# A minibinder for a TetR/AcrR family transcriptional regulator

The target was a TetR/AcrR family transcriptional regulator from Pseudomonadota.

Target sequence: MPPVGRPRSFDRDAALLAAMNMFWALGYEGTSLTDLTQAMNINRPSLYAAFGSKEKLFAEALALYEDIEGGVITRLLDDAQTARAGIEATLRHNARVYVEEGRPRGCMIVLSHLVGTPESTEIRPLLVARREAGEAELGDRIERGKTNGDVPADADSKGLAAFYTTILQGMSIKARDGATESELDEIVTVAMSAWPEKLDPESVGEQANETFGTGRTW

Starting binder sequence: MSKKEKVKEAHSKFIDRYIDFNDKYLEKLEDNENISDELKKEIFESFDKKPDKAFEKIEEDVEAFEEELEEVFEKYEKLIEEVLEEA

Modelled complex:
């Protein structure tokens, strides 16, 4: 007869933020319900009543993570005068935010779930879809650069998008392993040497100090 | 009753059932000083994974969801009763 264990009133937004940070830091499989209820300051019945399940809570946490990003990548890509500048700005932005103090290191979309269990078969598709959407966004921007004339018409937009996405994902792992912003920036500098260059015949002599690994001309 | 309404009702029943299980079993297990923290953790972690697996089925077959979870509740209630009696 005692009224125990029933869902209680709580700050749902604060609880969701706490859950997001737990999943981001420990991963989906590494975050227990005990961890979540303690971090969210609610009990298990309240978690289920408010969010439905651990899987649905994770999906909401991912959405919150994306809202916090606030469309910065889209703006960096769209505001840049060239696709090259947009891609580089994106990589350097992420080099900074992946190691930002007061937050888990690296990207939640990359790091929160790579290997699943039979109990969590629906989590991996959520993350794969978001990773693919991000890659497609890079590819679309590079393709628009062809139309705008700053990207060679024969450049492999899908290959470049896949390459830079791979760099971003690797940077997340290195950030989690303790890499500094400076070390990530050095990776970005090397990665940008793979960018197809549009060579101006009159500027050939000045490129001696800019070593282009591909040697491509437009 | 629509399928969507059956799912919502089944979820609500799960919440009530969970509260009863928590109050009668999980809290007693947690509060018992004669049971090792390692055993408590093992039981909690084993149980916590069961609802996740069952929830994958709730949209497709509410009756199977309810039957699976009730079997899980009964299994863990019996296990915890035995552990508490031996403590």
């Amino acid at each position: 007869m005692p009224p125990v264990g029933r869902p209680r009133s709580f700050d749902r937004d604060a609880a969701l933020l706490a859950a997001m940070n737990m999943f981001w830091a420990l991963g989906y499989e590494g975050t227990s319900l005990t961890d979540l209820t303690q971090a969210m300051n609610i009990n298990r019945p309240s978690l289920y009543a408010a969010f439905g399940s651990k899987e649905k809570l994770f999906a909401e946490a991912l959405a919150l993570y994306e809202d916090i990003e606030g469309g910065v990548i889209t703006r960096l890509l769209d505001d840049a005068q060239t696709a090259r500048a947009g891609i580089e700005a994106t990589l350097r932005h992420n080099a900074r935010v992946y190691v930002e103090e007061g937050r888990p290191r690296g990207c939640m979309i990359v790091l929160s779930h790579l290997v699943g269990t039979p109990e969590s078969t629906e989590i991996r598709p959520l993350l794969v879809a978001r990773r693919e959407a991000g890659e497609a966004e890079l590819g679309d921007r590079i393709e628009r650069g062809k139309t705008n004339g700053d990207v060679p018409a024969d450049a492999d937009s899908k290959g470049l998008a896949a390459f830079y996405t791979t760099i971003l994902q690797g940077m997340s792992i290195k950030a989690r392993d303790g890499a500094t912003e400076s070390e990530l920036d050095e990776i970005v500098t090397v990665a940008m040497s793979a960018w197809p260059e549009k060579l101006d015949p009159e500027s050939v002599g000045e490129q001696a100090n800019e070593t282009f690994g591909t040697g491509r001309t437009w | 009753m629509s399928k969507k309404e059956k799912v919502k009702e089944a979820h609500s029943k799960f919440i009530d059932r969970y509260i009863d299980f928590n109050d009668k079993y999980l809290e007693k297990l947690e509060d018992n000083e004669n049971i090792s923290d390692e055993l408590k953790k093992e039981i909690f972690e084993s149980f916590d994974k069961k609802p996740d697996k069952a929830f994958e089925k709730i949209e497709e077959d509410v009756e199977a969801f309810e039957e699976e979870l009730e079997e899980v509740f009964e299994k863990y209630e019996k296990l915890i009763e035995e552990v508490l009696e031996e403590a």

All structures were predicted, and the effects of mutations were inferred from those predictions rather than measured.

## 1. Asp48 and Lys53

The first candidate changed binder aspartate 48 to glutamate and lysine 53 to phenylalanine, and it scored far below the starting design, which remained the incumbent. On helix 2, Asp48 had rested against target Leu33 and formed a salt bridge with target Arg44, while Lys53 had no lasting contact. The mutant could not be placed reliably on the target. Glutamate keeps the charge, so its extra length may have spoiled the salt bridge, although the phenylalanine could also have been responsible.

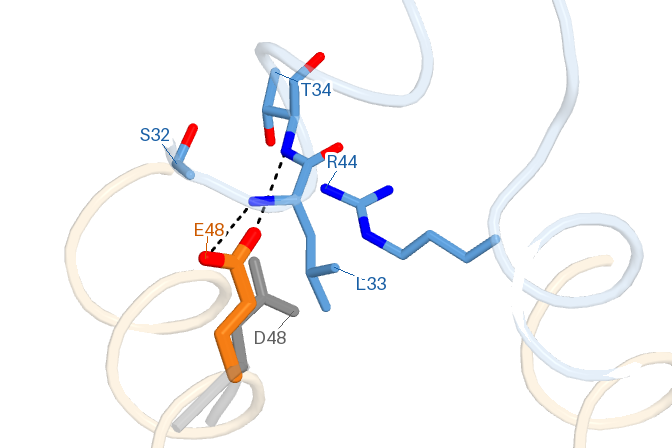
Aspartate 48 to glutamate, with the old side chain in gray, the new one in orange, and target Ser32, Leu33, Thr34 and Arg44 in blue. In every panel, a dashed line is a polar contact in that particular model; only those that persist from model to model count as bonds in the text.

## 2. Phe14 and Glu56

Mutating phenylalanine 14 to tyrosine and glutamate 56 to aspartate was computed to be strongly unfavorable. Binder Phe14, on helix 1, had lain against target Tyr48, whereas Glu56, on helix 2, only grazed target residues Glu119 to Glu122. No dependable binding geometry emerged. Burying a new hydroxyl without a hydrogen-bond partner is one plausible cause, but the two mutations were not separated.

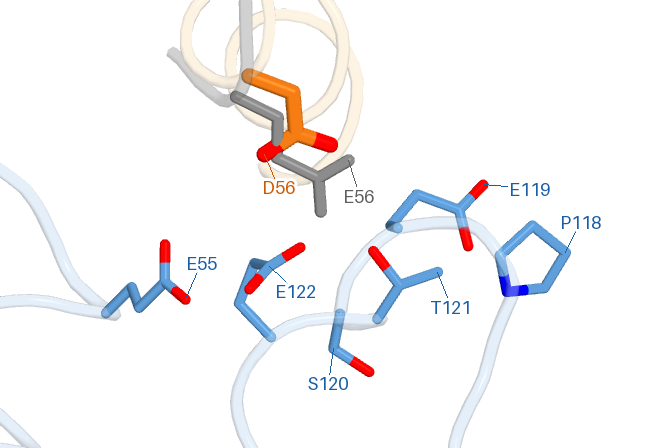
Glutamate 56 to aspartate, overlaid on the earlier pose, with target Glu55 and Pro118 to Glu122.

## 3. Ile15 and Asn22

With isoleucine 15 changed to valine and asparagine 22 to glutamate, the candidate scored above the incumbent and replaced it. Both positions lie on helix 1. Valine kept the contact with target Tyr48 and added target Ala49. Asn22 had merely brushed target Gly5, but Glu22 settled against target Pro45. The shorter branched side chain may have let the helix seat more closely, though the gain could have come from either mutation.

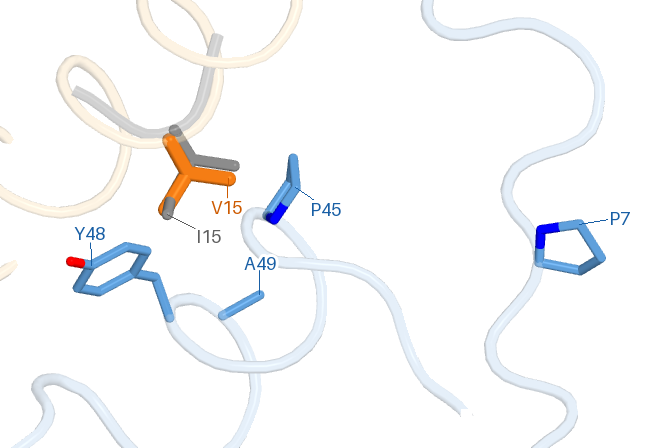
Isoleucine 15 to valine, with target Pro7, Pro45, Tyr48 and Ala49.

## 4. His11 and Asp20

Histidine 11 to alanine, combined with aspartate 20 to glutamine, scored far below the new incumbent. His11 on binder helix 1 had sat against target Gly52 and hydrogen-bonded to the backbone of both that residue and target Tyr48. Binder Asp20 had no regular partner on the target. The candidate's placement was uncertain, but alanine cannot make side-chain hydrogen bonds, so losing the histidine was the likelier cause.

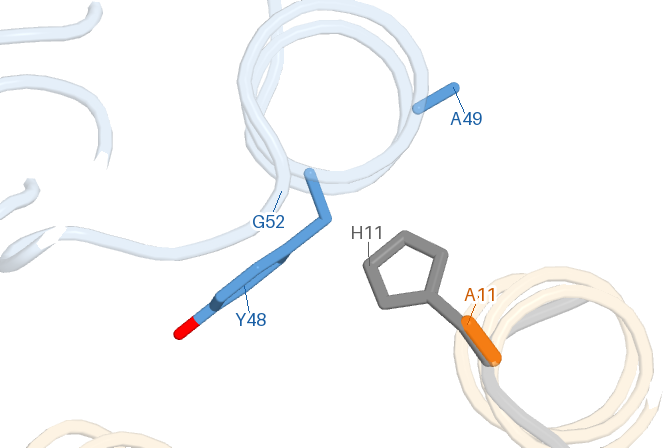
Histidine 11 to alanine, overlaid on the earlier pose, with target Tyr48, Ala49 and Gly52.

## 5. Ile19 and Glu59

Changing isoleucine 19 to alanine and glutamate 59 to glutamine was computed to be roughly neutral, and the incumbent stayed. On helix 1, alanine still reached target Pro45, as isoleucine had. On helix 2, Gln59 gave up a faint contact with target Lys56. Binder His11 also lost its hydrogen bond to the backbone of target Tyr48, and binder Glu56 its contact with target Glu122, suggesting that neither interaction was essential.

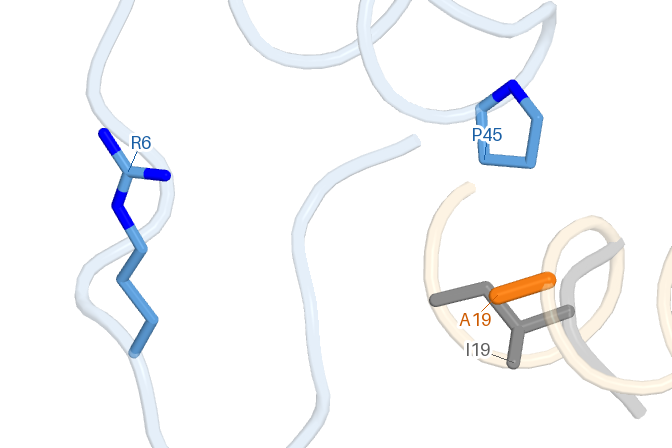
Isoleucine 19 to alanine, with target Arg6 and Pro45.

## 6. His11 and Asp48

This candidate carried histidine 11 to threonine and aspartate 48 to isoleucine, a pairing computed to be highly unfavorable. The original residues had supplied hydrogen bonds to the target backbone and the salt bridge to target Arg44. With both replaced, no convincing complex was predicted. Threonine may be too short to stand in for histidine, and isoleucine has no charge to offer an arginine; either loss might have sufficed.

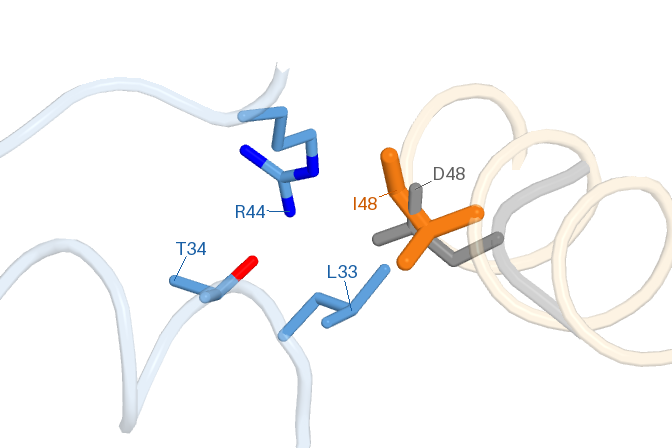
Aspartate 48 to isoleucine, overlaid on the earlier pose, with target Leu33, Thr34 and Arg44.

## 7. Tyr18 and Glu22

Tyrosine 18 to glutamine and glutamate 22 to phenylalanine together scored far below the incumbent. From helix 1, Tyr18 had spanned target Arg44, Pro45 and Tyr48, with binder Glu22 also touching the proline. The prediction was too uncertain to define new contacts. A polar amide probably covers this patch poorly, though a bulky ring at position 22 may have interfered as well.

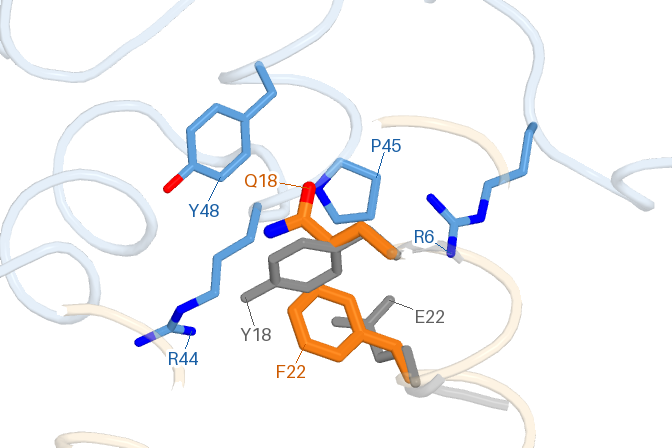
Tyrosine 18 to glutamine and glutamate 22 to phenylalanine, overlaid on the earlier pose, with target Arg6, Arg44, Pro45 and Tyr48.

## 8. Lys8 and Asp48

The mutations lysine 8 to glutamate and aspartate 48 to phenylalanine were computed to be very unfavorable. Lys8, on helix 1, had made no persistent contact, so suspicion fell on the loss of the carboxylate paired with target Arg44. A large neutral ring cannot replace that charge and might crowd target Leu33. The binder found no well-defined position, and an effect of the charge reversal at position 8 could not be excluded.

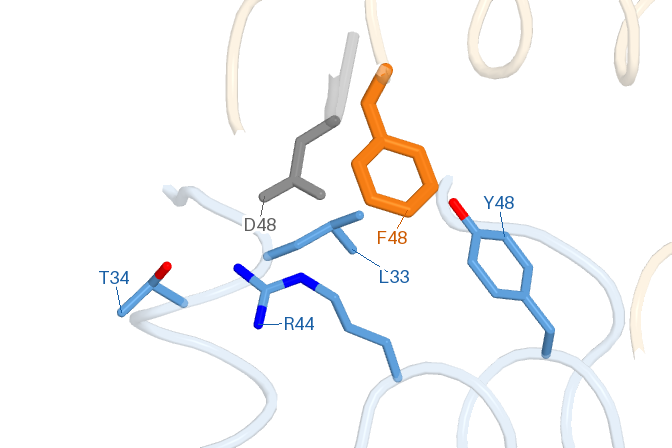
Aspartate 48 to phenylalanine, overlaid on the earlier pose, with target Leu33, Thr34, Arg44 and Tyr48.

## 9. Val15 and Phe55

A candidate with valine 15 mutated to asparagine and phenylalanine 55 to lysine scored far below the incumbent. The two original residues had met target Tyr48 from different helices, with Val15 also touching target Ala49 and Phe55 touching target Ser53. No reliable arrangement was predicted afterward. The polar replacements presumably stripped away much of the nonpolar surface around the tyrosine ring, although their individual shares were unknown.

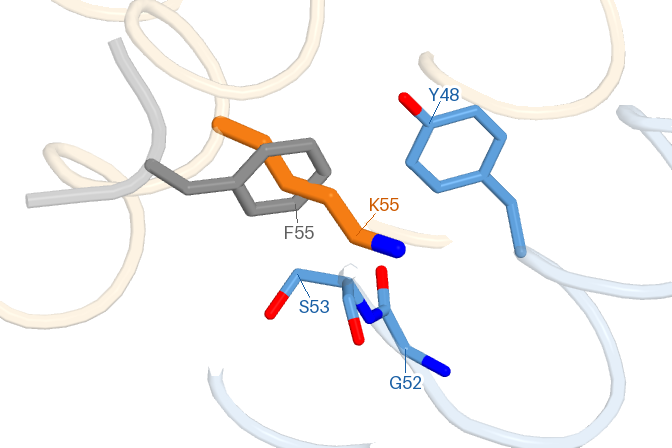
Phenylalanine 55 to lysine, overlaid on the earlier pose, with target Tyr48, Gly52 and Ser53.

## 10. Tyr18 and Asp52

Tyrosine 18 to asparagine, with aspartate 52 to serine, was computed to be strongly unfavorable. Tyr18 had covered target Arg44, Pro45 and Tyr48, and Asp52 on helix 2 had lain against target Lys54. The mutant's own contacts could not be trusted. Like glutamine before it, asparagine put an amide where a broad ring had been, which hinted at a need for nonpolar bulk. The serine may have contributed too.

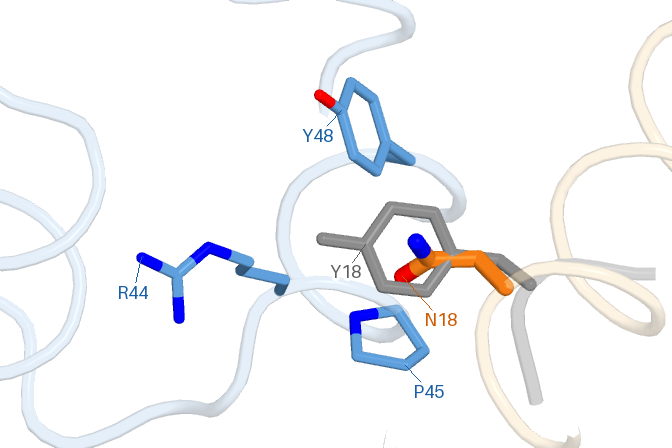
Tyrosine 18 to asparagine, with target Arg44, Pro45 and Tyr48.

## 11. His11 and Phe14

When histidine 11 was changed to leucine and phenylalanine 14 to leucine, the design scored far below the incumbent. Its binding mode was left unresolved. Leucine can reproduce neither the histidine's hydrogen bonds to the target backbone nor the phenylalanine's aromatic contact with target Tyr48. Hydrophobic character alone was apparently not enough for this pair of helix 1 positions.

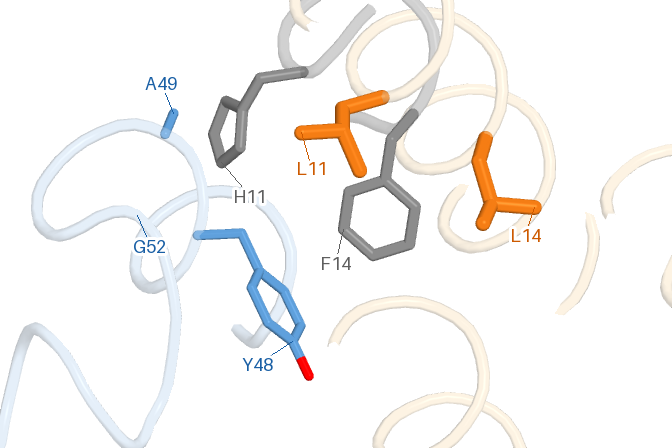
Histidine 11 to leucine and phenylalanine 14 to leucine, overlaid on the earlier pose, with target Tyr48, Ala49 and Gly52.

## 12. Asp23 and Lys53

Aspartate 23 to tyrosine and lysine 53 to arginine scored about level with the incumbent and were not kept. Neither side chain at position 23, on helix 1, engaged the target consistently. Arg53 made fuller contact with target Glu119, which the lysine had only skimmed. That glutamate lies in a loop, where mobility and exposure to water may limit the value of a nearby opposite charge.

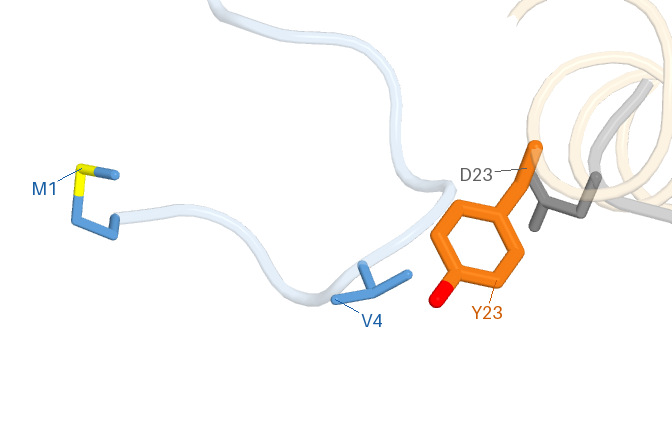
Aspartate 23 to tyrosine, with target Met1 and Val4.

## 13. Tyr18 and Phe44

Mutating tyrosine 18 to methionine and phenylalanine 44 to leucine was computed to be favorable, and this candidate became the incumbent. Met18 retained the contacts with target Arg44, Pro45 and Tyr48. Its flexible, nonpolar chain may fit that patch in a way the two amides could not. On helix 2, Leu44 lightly touched target Thr34 and Arg44, where Phe44 had made no stable contact. Neither mutation could be credited alone.

In the new complex, binder His11 lost its hydrogen bond to target Tyr48 but kept the one to target Gly52. Binder Ile19 and Asp23 lay against the target's N-terminal loop.

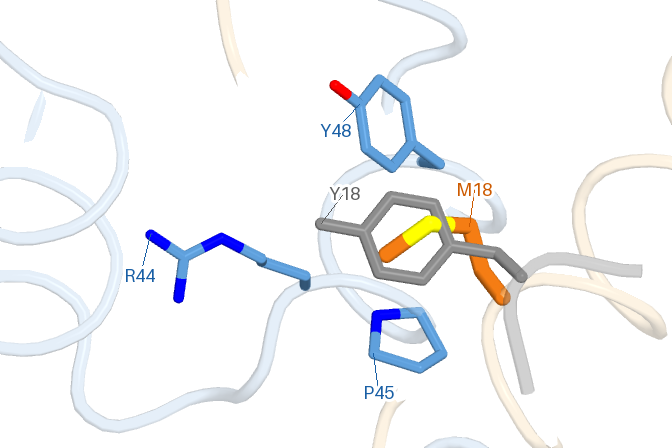
Tyrosine 18 to methionine, with target Arg44, Pro45 and Tyr48.

## 14. Ile19 and Asp52

Isoleucine 19 to alanine, paired with aspartate 52 to asparagine, scored on a par with the incumbent, which was retained. Ile19 had touched target Gly5, Arg6, Pro7 and Pro45, whereas alanine reached only Pro45. Asn52 stayed against target Lys54. Neither the isoleucine's loop contacts nor the negative charge at position 52 appeared to be required.

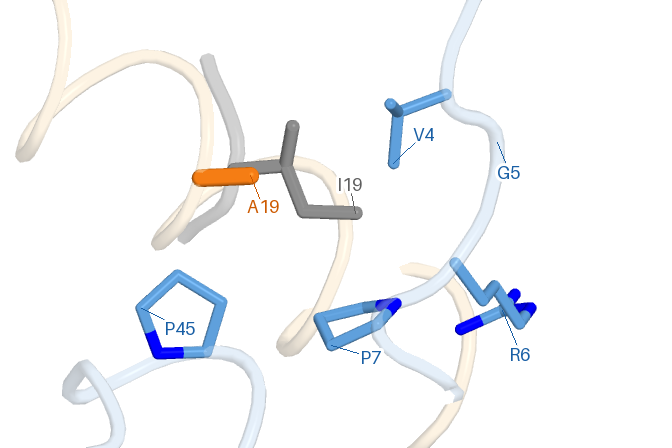
Isoleucine 19 to alanine, with target Val4 to Pro7 and Pro45.

## 15. Ile19 and Ile58

The combination of isoleucine 19 to alanine and isoleucine 58 to leucine made little computed difference and was not adopted. Position 58, on helix 2, had no sustained target contact in either form. Ala19 again kept only target Pro45, which binder Val15 now touched as well, perhaps offsetting the smaller side chain.

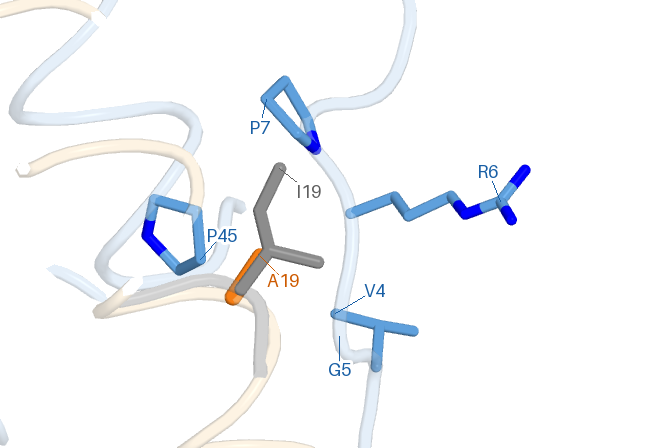
Isoleucine 19 to alanine, beside target Val4, Gly5, Arg6, Pro7 and Pro45.

## 16. Ile19 and Leu69

Changing isoleucine 19 to alanine and leucine 69 to isoleucine was computed to be essentially neutral, leaving the incumbent in place. Position 69, on helix 3, stayed out of the interface. Ala19 gave up the target's N-terminal loop while holding target Pro45, and binder Val15 again gained contact with that proline. Bulk at position 19 seemed to add little.

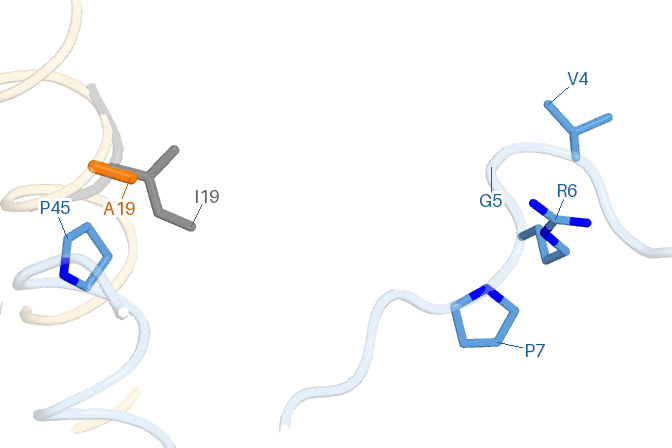
Isoleucine 19 to alanine, shown with target Pro45 and residues Val4 to Pro7.

## 17. Ile19 and Glu56

With isoleucine 19 mutated to serine and glutamate 56 to threonine, the candidate scored close to the incumbent and did not displace it. Ser19 touched only target Pro45, joined there by binder Val15, so a small polar residue was apparently tolerated. Glu56 had glanced off target Glu119, Ser120 and Thr121, while Thr56 grazed only Thr121. This tolerance pointed toward Phe14 as the sensitive position in candidate 2, without proving it.

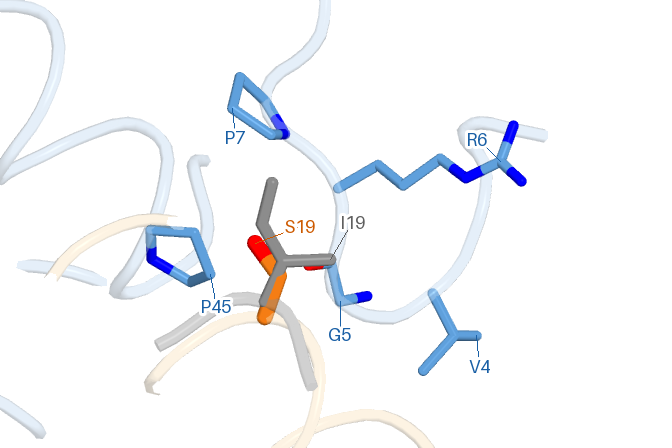
Isoleucine 19 to serine, with target Val4 to Pro7 and Pro45.

## 18. Ile19 and Asp23

Isoleucine 19 to valine and aspartate 23 to asparagine scored much the same as the incumbent and were not carried forward. Val19 kept target Arg6 and Pro45 but lost Gly5 and Pro7. Asn23 still leaned on target Val4, though without the aspartate's hydrogen bond to the backbone of target Gly5. Contacts with this loop again seemed dispensable, possibly because it is flexible.

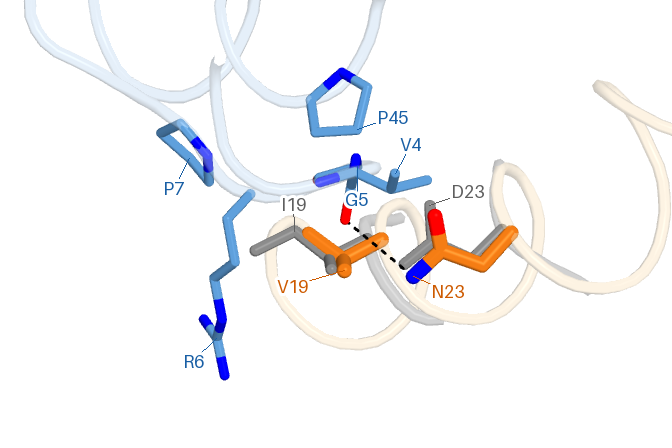
Isoleucine 19 to valine and aspartate 23 to asparagine, with target Val4 to Pro7 and Pro45.

## What the predictions favored

The best design was candidate 13, which scored far above the start. It carried isoleucine 15 to valine, tyrosine 18 to methionine, asparagine 22 to glutamate and phenylalanine 44 to leucine.

Final binder sequence: MSKKEKVKEAHSKFVDRMIDFEDKYLEKLEDNENISDELKKEILESFDKKPDKAFEKIEEDVEAFEEELEEVFEKYEKLIEEVLEEA

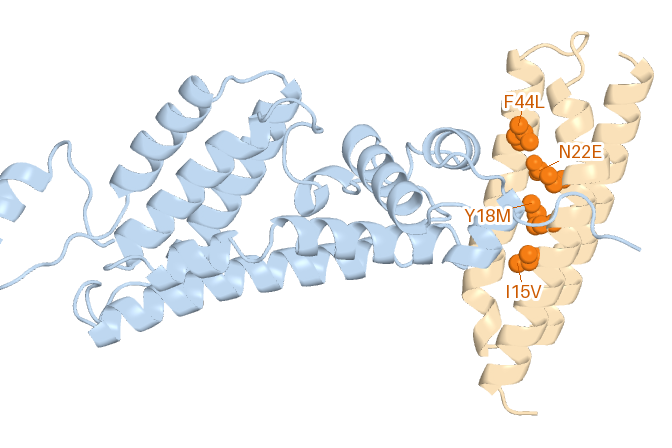
The whole final complex, with the target in pale blue, the binder in pale orange and the side chains that differ from the start as orange spheres.

The predictions favored a nonpolar cluster around target Tyr48, built from phenylalanines at binder positions 14 and 55, a compact valine at 15 and a methionine at 18 that also covered target Arg44 and Pro45. Two polar interactions accompanied it: binder His11 hydrogen-bonded to the backbone of target Gly52, and binder Asp48 formed a salt bridge with target Arg44. Every candidate that replaced either binder residue scored far lower, although each carried a second mutation. Binder Glu22, against target Pro45, and Leu44, at the edge of the interface, each belonged to a favorable pair.

The periphery was more permissive. Binder position 19 accepted alanine, serine or valine, all still touching target Pro45, and position 52 accepted asparagine. Gaining or losing contacts with the target's N-terminal loop or the loop around its Glu119 made little computed difference.

On this paired evidence, the changes to avoid were polar replacements at binder positions 15, 18 and 55, tyrosine or leucine at 14, removal of the histidine at 11, and a longer or nonpolar side chain in place of the aspartate at 48.